Antibody variants against a nuclear transport factor 2 family protein

The target, a nuclear transport factor 2 family protein from a Deltaproteobacteria bacterium: MSQLSSDDRHAIGELLARYCFAIDHGRWSEFGAFFTEGCTLDFGKLMGTFTGQEGIARFAETLKASGVFMRHYTTNVVIRGDGGDGDGAHAESYVLAMTGAPGNLSQTTGRYEDDLVKIDGRWRIHVRRAVIELPGSER

The starting antibody Fv: VH: EVTLKESGPALVKPTQTLTLTCTFSGFPFDNPFMAIGWIRQPPGKALEWLANINAFDIKAYNPSLKNRLTISKDTSKNQVVLTMTNMDPVDTATYYCARALPGTLDVWGQGTMVTVSS VL: DIQMTQSPSSLSASVGDRVTITCLASEDIYLLLAWYQQKPGKAPKLLIYAADELESGVPSRFSGSGSGTDYTLTISSLQPEDFATYYCQQGRTWYWTFGGGTKVEIK

Predicted structure:
Amino acid sequence: MSQLSSDDRHAIGELLARYCFAIDHGRWSEFGAFFTEGCTLDFGKLMGTFTGQEGIARFAETLKASGVFMRHYTTNVVIRGDGGDGDGAHAESYVLAMTGAPGNLSQTTGRYEDDLVKIDGRWRIHVRRAVIELPGSER
Amino acid sequence: EVTLKESGPALVKPTQTLTLTCTFSGFPFDNPFMAIGWIRQPPGKALEWLANINAFDIKAYNPSLKNRLTISKDTSKNQVVLTMTNMDPVDTATYYCARALPGTLDVWGQGTMVTVSS
Amino acid sequence: DIQMTQSPSSLSASVGDRVTITCLASEDIYLLLAWYQQKPGKAPKLLIYAADELESGVPSRFSGSGSGTDYTLTISSLQPEDFATYYCQQGRTWYWTFGGGTKVEIK
Repeated sequence: MSQLSSDDRHAIGELLARYCFAIDHGRWSEFGAFFTEGCTLDFGKLMGTFTGQEGIARFAETLKASGVFMRHYTTNVVIRGDGGDGDGAHAESYVLAMTGAPGNLSQTTGRYEDDLVKIDGRWRIHVRRAVIELPGSER
Repeated sequence: EVTLKESGPALVKPTQTLTLTCTFSGFPFDNPFMAIGWIRQPPGKALEWLANINAFDIKAYNPSLKNRLTISKDTSKNQVVLTMTNMDPVDTATYYCARALPGTLDVWGQGTMVTVSS
Repeated sequence: DIQMTQSPSSLSASVGDRVTITCLASEDIYLLLAWYQQKPGKAPKLLIYAADELESGVPSRFSGSGSGTDYTLTISSLQPEDFATYYCQQGRTWYWTFGGGTKVEIK
């Protein structure tokens, strides 16, 4: 079985970071290129599920409409090959999202579970599942 | 179980201000992509959106009515409040509150009928 | 402001018929379209969200399709309990707009 190269691991890490910057700074013209044609972006009950490039465009419009200030910090990225010929990978990571309106920010913690594929020498997200973890709660 | 319930007067005189309260339960209102909004329906007529507010106090108003509408929330009471000034008989309608997720209104209250007459 | 033009305004059909209702948006709404069913004296009920996603508990005879500005609700085999008024709604912005409604009458 093929192993992921160091260059592959760095490229995947860069892709996941560019995802965050694109959302946080509204770089929507490049956002679709992070995903495959048949992609799935799954936020469960929080925001629903977005499929294909049309779904990615719907996701972008949803975030634009919200007016919400966001900063995403993806950390603890663990990457492994999928057992194929070196063009597939799985990643898991933590995400800390600072969200809010001017003058009032709050924190949300969660995890990403990603299936990635390399197409024409470039890594793309095929599936991203976001799992929102419960905040510490005294409710 | 997610619930929303409208409360307020059933009868209002012309020129008075209507105050409606939406009391909700069964979900946290701390998600910036979630909103609570007000929709009305005059008897036998179509649905008309009035206003909404998200968990971070971002508000939107129907442009044709915005000078008459104010929406606010009190998260400690699980309430969203709509006020509508200068009521007229044409404002007679059933008033609904509803929870919004991106692109959809997934849970509706039962509605409250408000009649505006002398 | 995004305008929603829904047609027809009313229709009559027999049990078992295939019924279609259309909604045209004045600009691209990026699949941010929902369909609601409302029976007399009741609040609207969500049927379809994201243009084609069926809400939990909704019968599979209901389906949605479309993209861009053109959207369709289909009832594949009309049942007596489907007598109702149907509304589309765009949610691309927080300035929600509804179609004018389609009253479906069972013959």

The site includes a helical stretch of the target, running from the charged E54, R58 and E61 to T62, L63, A65 and S66. It also takes in the hydrophobic loop residues L46, M47 and V68, and strand residues from T99 to S106. The light chain lies along the helix, while the heavy chain meets the end of the helix, the loops and the strands.

Residues are numbered sequentially along each chain, not by an antibody scheme. Antibody residues are marked heavy-chain or light-chain. All structures and binding outcomes here are computed predictions, and none comes from an experiment.

1. The first mutant combines heavy-chain N31->F + F56->Y + P102->T. In the starting design, N31 in CDR-H1 only grazes target L46, F56 in CDR-H2 rests on target T99 and G100, and P102 in CDR-H3 meets target T62. The mutant is predicted to bind far better and becomes the current lead. Heavy-chain F31 lies against target L46 and M47, Y56 adds hydrogen bonds to target T99 and S106, and T102 touches target M47 as well as T62. Covering the hydrophobic loop and adding a well-placed hydroxyl probably help, although this comparison cannot separate the three changes.

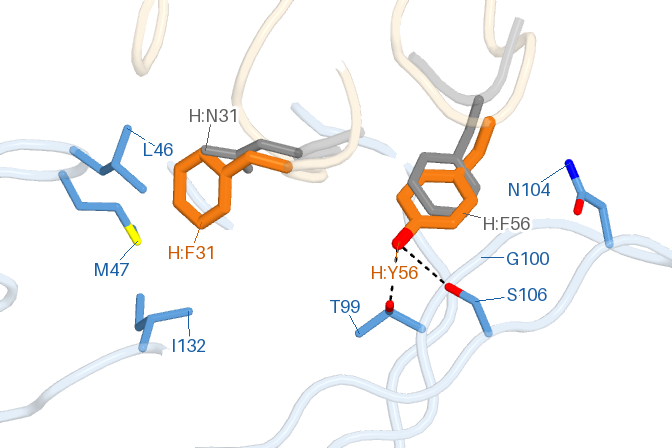
Heavy-chain N31->F and F56->Y, with old side chains in gray, new ones in orange, and target residues including L46, M47, T99 and S106 in blue. Only one of the repeated predictions is pictured each time, with dashes for its possible hydrogen bonds; the discussion ignores those that don't recur across predictions.

2. Heavy-chain Y56->F + L101->Y is paired with light-chain R92->K. In the current lead, Y56 hydrogen-bonds to target T99 and S106, L101 in CDR-H3 brushes target L46, and R92 in CDR-L3 forms a salt bridge with target E61. This mutant ranks far worse. It cannot be placed reliably on the target, so its contacts are unknown. The missing hydroxyl, the bulkier tyrosine or the shorter reach of lysine could each contribute.

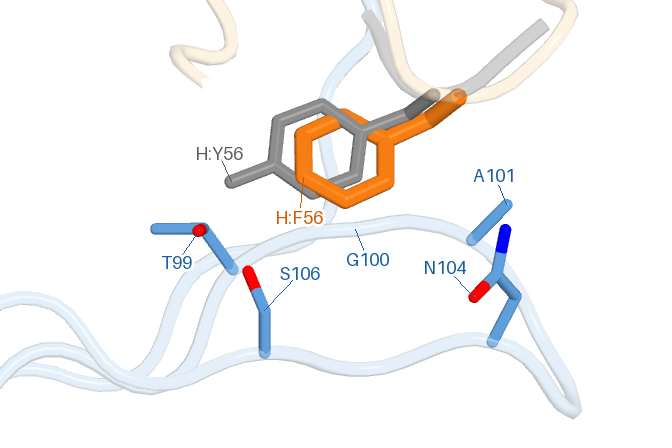
Heavy-chain Y56->F, shown with target T99, G100 and S106.

3. Heavy-chain I58->T alters a CDR-H2 residue that sits against target V68. The change is expected to reduce affinity greatly, and no dependable model of the complex emerges. Threonine is branched like isoleucine but smaller and polar, which suggests that the target valine needs a hydrophobic partner.

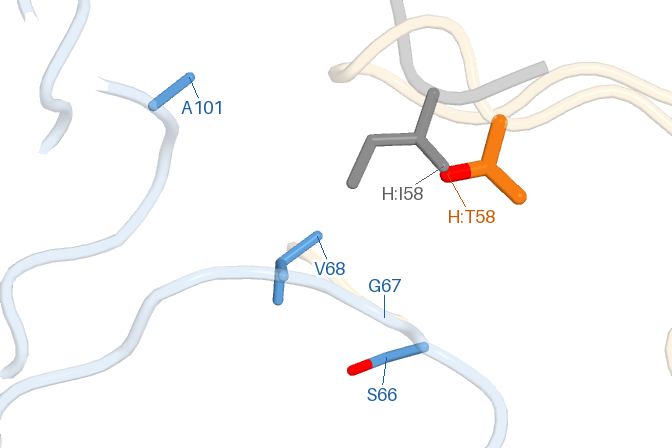
Heavy-chain I58->T, shown with target G67, V68 and A101.

4. This mutant joins heavy-chain F31->L + Y56->R with light-chain Y30->A. F31 covers target L46 and M47, Y56 engages target T99, G100 and S106, and Y30 in CDR-L1 leans on target E61. Predicted binding is far weaker, and the binding geometry is uncertain. Removing three aromatic rings probably sacrifices much contact surface, but no single change can be blamed.

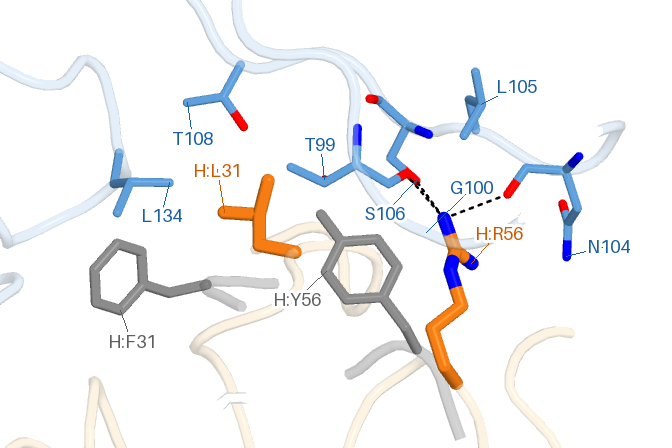
Heavy-chain F31->L and Y56->R, shown with target T99, S106, T108 and L134.

5. Heavy-chain D30->N replaces a CDR-H1 aspartate that has only a glancing contact with target P135. The mutant ranks far worse and has no trustworthy pose. So slight a contact does not explain the result. The negative charge may matter, since asparagine is nearly the same size and the aspartate pairs with target R139 in the starting model.

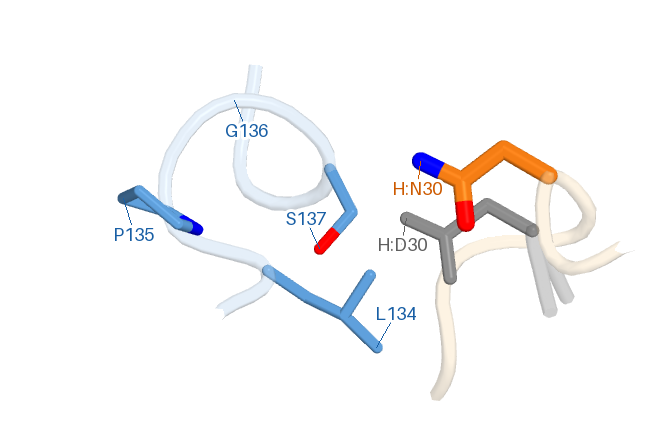
Heavy-chain D30->N, shown with target L134, P135 and G136.

6. Heavy-chain F31->Q exchanges the ring lying on target L46 and M47 for an amide. This mutant is predicted to bind much more weakly. Its contacts cannot be assigned, but polar glutamine is likely a poor match for leucine and methionine. The design from mutant 1 remains the current lead.

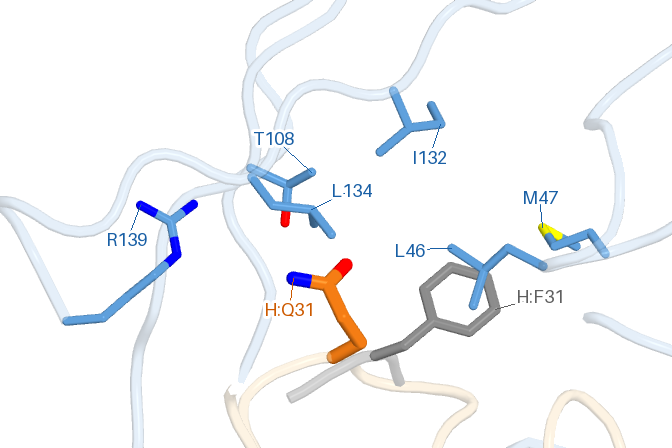
Heavy-chain F31->Q, shown with target L46, M47 and I132.

7. Heavy-chain T102->P restores the starting residue where threonine touches target M47 and T62. The mutant ranks better and becomes the current lead. Proline keeps only the contact with T62, so contacts do not account for the gain; its ring may hold CDR-H3 in a suitable shape. The advantage of mutant 1 therefore probably comes from one or both of its other changes.

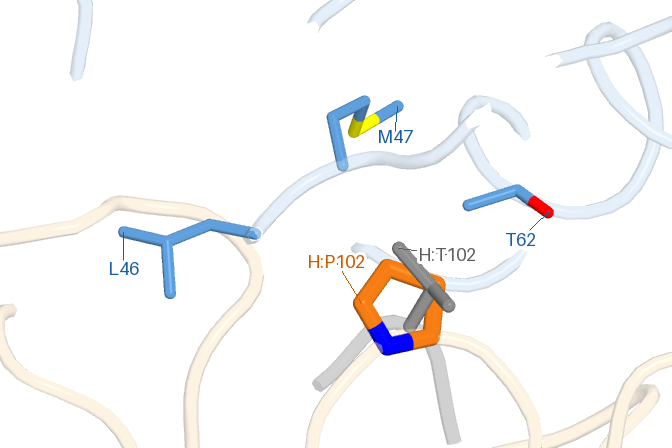
Heavy-chain T102->P, shown with target L46, M47 and T62.

8. Heavy-chain A55->Q lengthens a CDR-H2 residue that scarcely reaches target N104. The change is expected to enhance affinity and is carried into the current lead. Q55 makes a backbone hydrogen bond with target N104, while heavy-chain F33 and Y56 gain contact with target V68. The benefit may come from a closer seating of the loops more than from the glutamine amide itself.

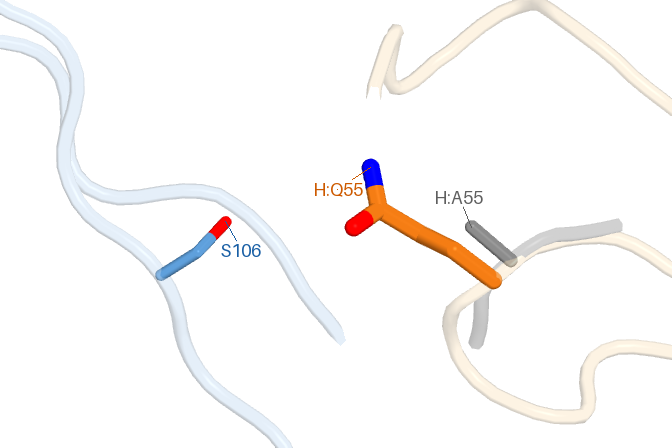
Heavy-chain A55->Q, shown with target S106.

9. Heavy-chain Y56->I accompanies light-chain Y30->N + R92->N. Y56 now touches target V68, T99, G100 and N104 and hydrogen-bonds to T99 and S106, while both light-chain residues engage target E61. The mutant is predicted to bind far worse. In its shifted pose, heavy-chain I56 retains only target V68 and G100, light-chain N30 meets target R58, and light-chain N92 grazes target T62. Heavy-chain M34 loses target L46, and light-chain L32 and A50 lose target R58. New salt bridges from heavy-chain D106 and light-chain E55 to target K45 apparently cannot compensate.

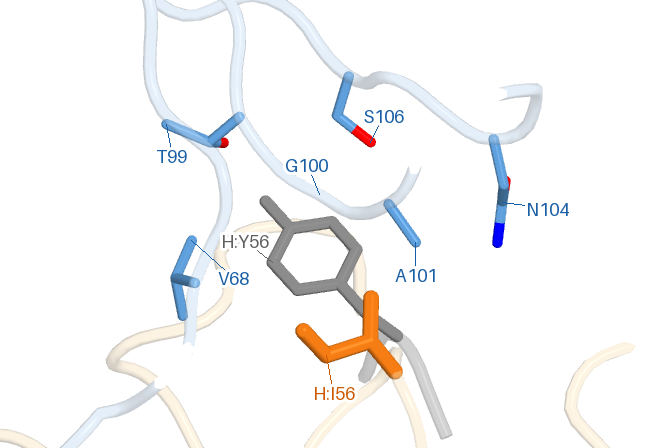
Heavy-chain Y56->I, shown with target V68, T99, G100 and S106.

10. Light-chain Y30->E replaces the tyrosine resting on target E61. It ranks far worse than the current lead, and its placement on the target is unresolved. Glutamate removes the aromatic surface and would bring a negative charge close to E61, either of which could be costly.

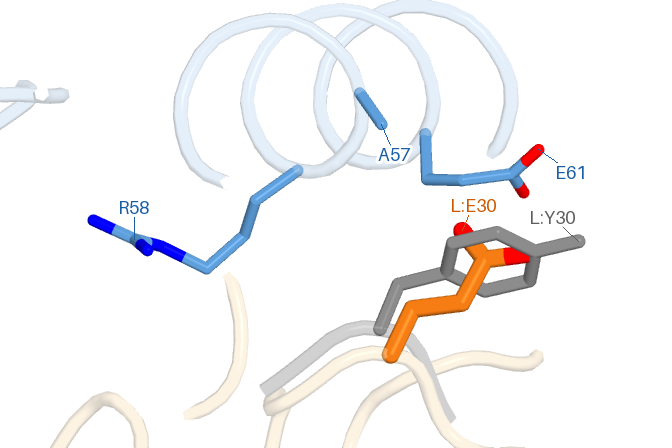
Light-chain Y30->E, shown with target A57, R58 and E61.

11. Heavy-chain D30->M + P102->H is combined with light-chain A50->D. D30 lies at the edge of contact with target R139, P102 meets target T62, and A50 in CDR-L2 touches target R58. A large loss of affinity is predicted. Yet heavy-chain M30 reaches target L134, heavy-chain H102 hydrogen-bonds to the backbone of target M47, and light-chain D50 forms a salt bridge with target R58. Elsewhere, heavy-chain P32 loses target T99, and heavy-chain F33 loses target S66 and V68. This loosening of CDR-H1 may outweigh the local gains, and mutants 5 and 7 also favor keeping the aspartate and proline.

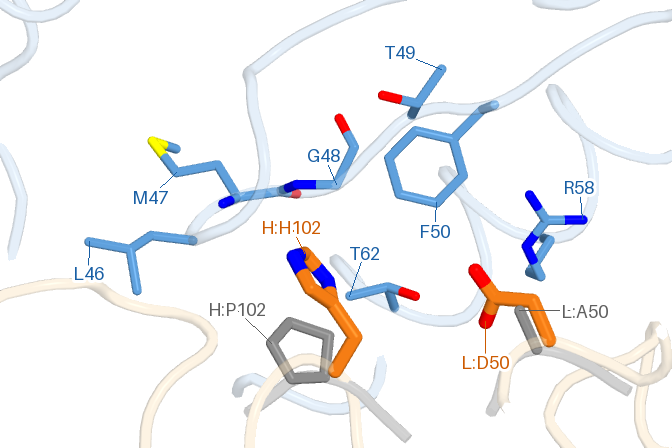
Heavy-chain P102->H and light-chain A50->D, shown with target M47, R58 and T62.

12. Light-chain A50->N puts an amide where alanine touches target R58. Predicted binding is about the same, so the current lead keeps alanine. Asparagine preserves the contact and adds a hydrogen bond to R58, which also gains a salt bridge with light-chain E53. These polar interactions may only repay the cost of displacing water.

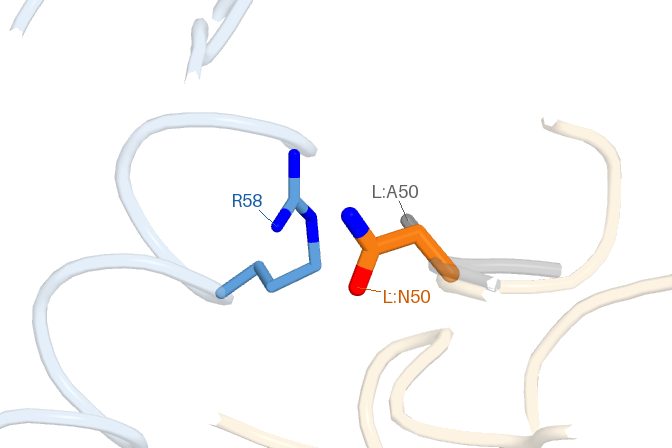
Light-chain A50->N, shown with target R58.

13. Heavy-chain Y56->L replaces the tyrosine that lies across target V68, T99, G100 and N104 and hydrogen-bonds to T99 and S106. The mutant is predicted to bind far more weakly. Leucine still touches target V68, T99 and G100 but loses N104 and the hydrogen bonds. Heavy-chain M34 also leaves target L46, while heavy-chain P28 picks up target G136. Hydrophobic contact alone appears insufficient at this position.

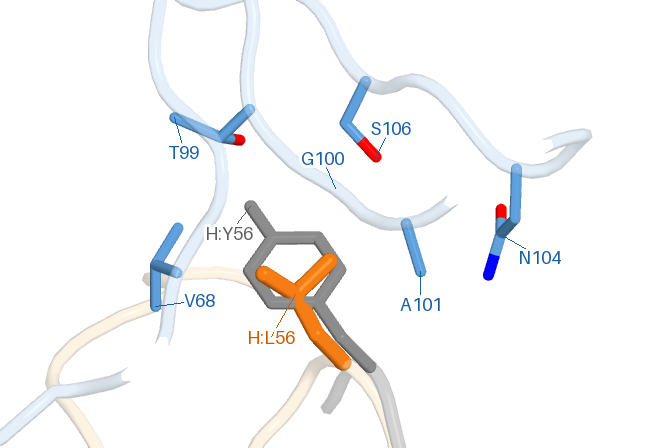
Heavy-chain Y56->L, shown with target V68, T99, N104 and S106.

14. Heavy-chain F33->M comes with light-chain L31->W + W94->H. F33 in CDR-H1 nestles among target M47, L63, S66, V68 and M70, L31 in CDR-L1 touches target E54, and W94 in CDR-L3 covers target A65 and S66. The mutant ranks worse and is set aside. Heavy-chain M33 and light-chain W31 keep the same partners, while light-chain H94 hydrogen-bonds to the backbone of target A65 but loses S66. Flexible methionine or the smaller histidine may fit less snugly, though no change is tested alone.

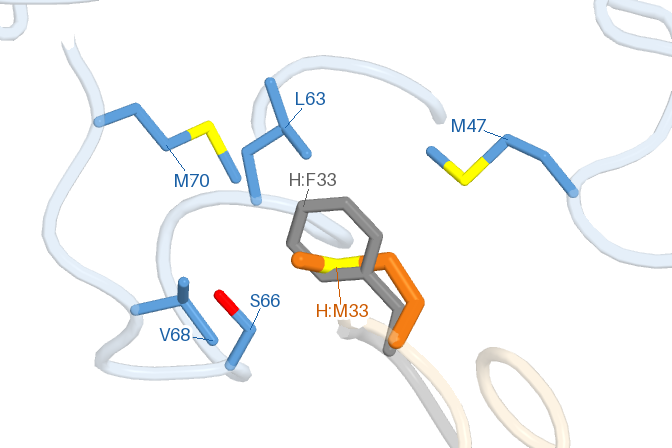
Heavy-chain F33->M, shown with target M47, L63, S66, V68 and M70.

The best design overall is mutant 8, which differs from the start by heavy-chain N31->F + A55->Q + F56->Y. It is predicted to bind far better than the start, and its interface is modelled with confidence.

Its sequence: VH: EVTLKESGPALVKPTQTLTLTCTFSGFPFDFPFMAIGWIRQPPGKALEWLANINQYDIKAYNPSLKNRLTISKDTSKNQVVLTMTNMDPVDTATYYCARALPGTLDVWGQGTMVTVSS VL: DIQMTQSPSSLSASVGDRVTITCLASEDIYLLLAWYQQKPGKAPKLLIYAADELESGVPSRFSGSGSGTDYTLTISSLQPEDFATYYCQQGRTWYWTFGGGTKVEIK

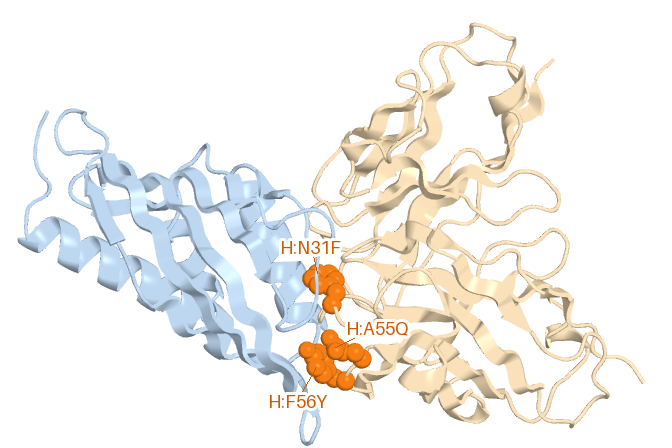
The whole final complex, with the target in pale blue, the antibody in pale orange, and the side chains from heavy-chain N31->F + A55->Q + F56->Y as orange spheres.

Against this target, the predictions favor a hydrophobic heavy-chain core, with F31 on target L46 and M47, F33 among target M47, L63, V68 and M70, and I58 on target V68 and A101. At the strands they favor heavy-chain Y56, which supplies both a ring and hydrogen bonds to target T99 and S106, with heavy-chain Q55 beside it. Heavy-chain D30 and P102 are also preferred, possibly for charge and rigidity respectively.

Along the helix, the favored light chain sets aromatic Y30 and positively charged R92 against target E61, and W94 over target A65 and S66. The evidence for light-chain R92 and W94, as for heavy-chain F33, comes only from combined changes. Light-chain position 50 accepts alanine or asparagine.

The predictions argue against polar replacements at heavy-chain 31 and 58, aliphatic ones at heavy-chain 56, and an acid at light-chain 30. They also argue against adding salt bridges or hydrogen bonds at the expense of existing packing.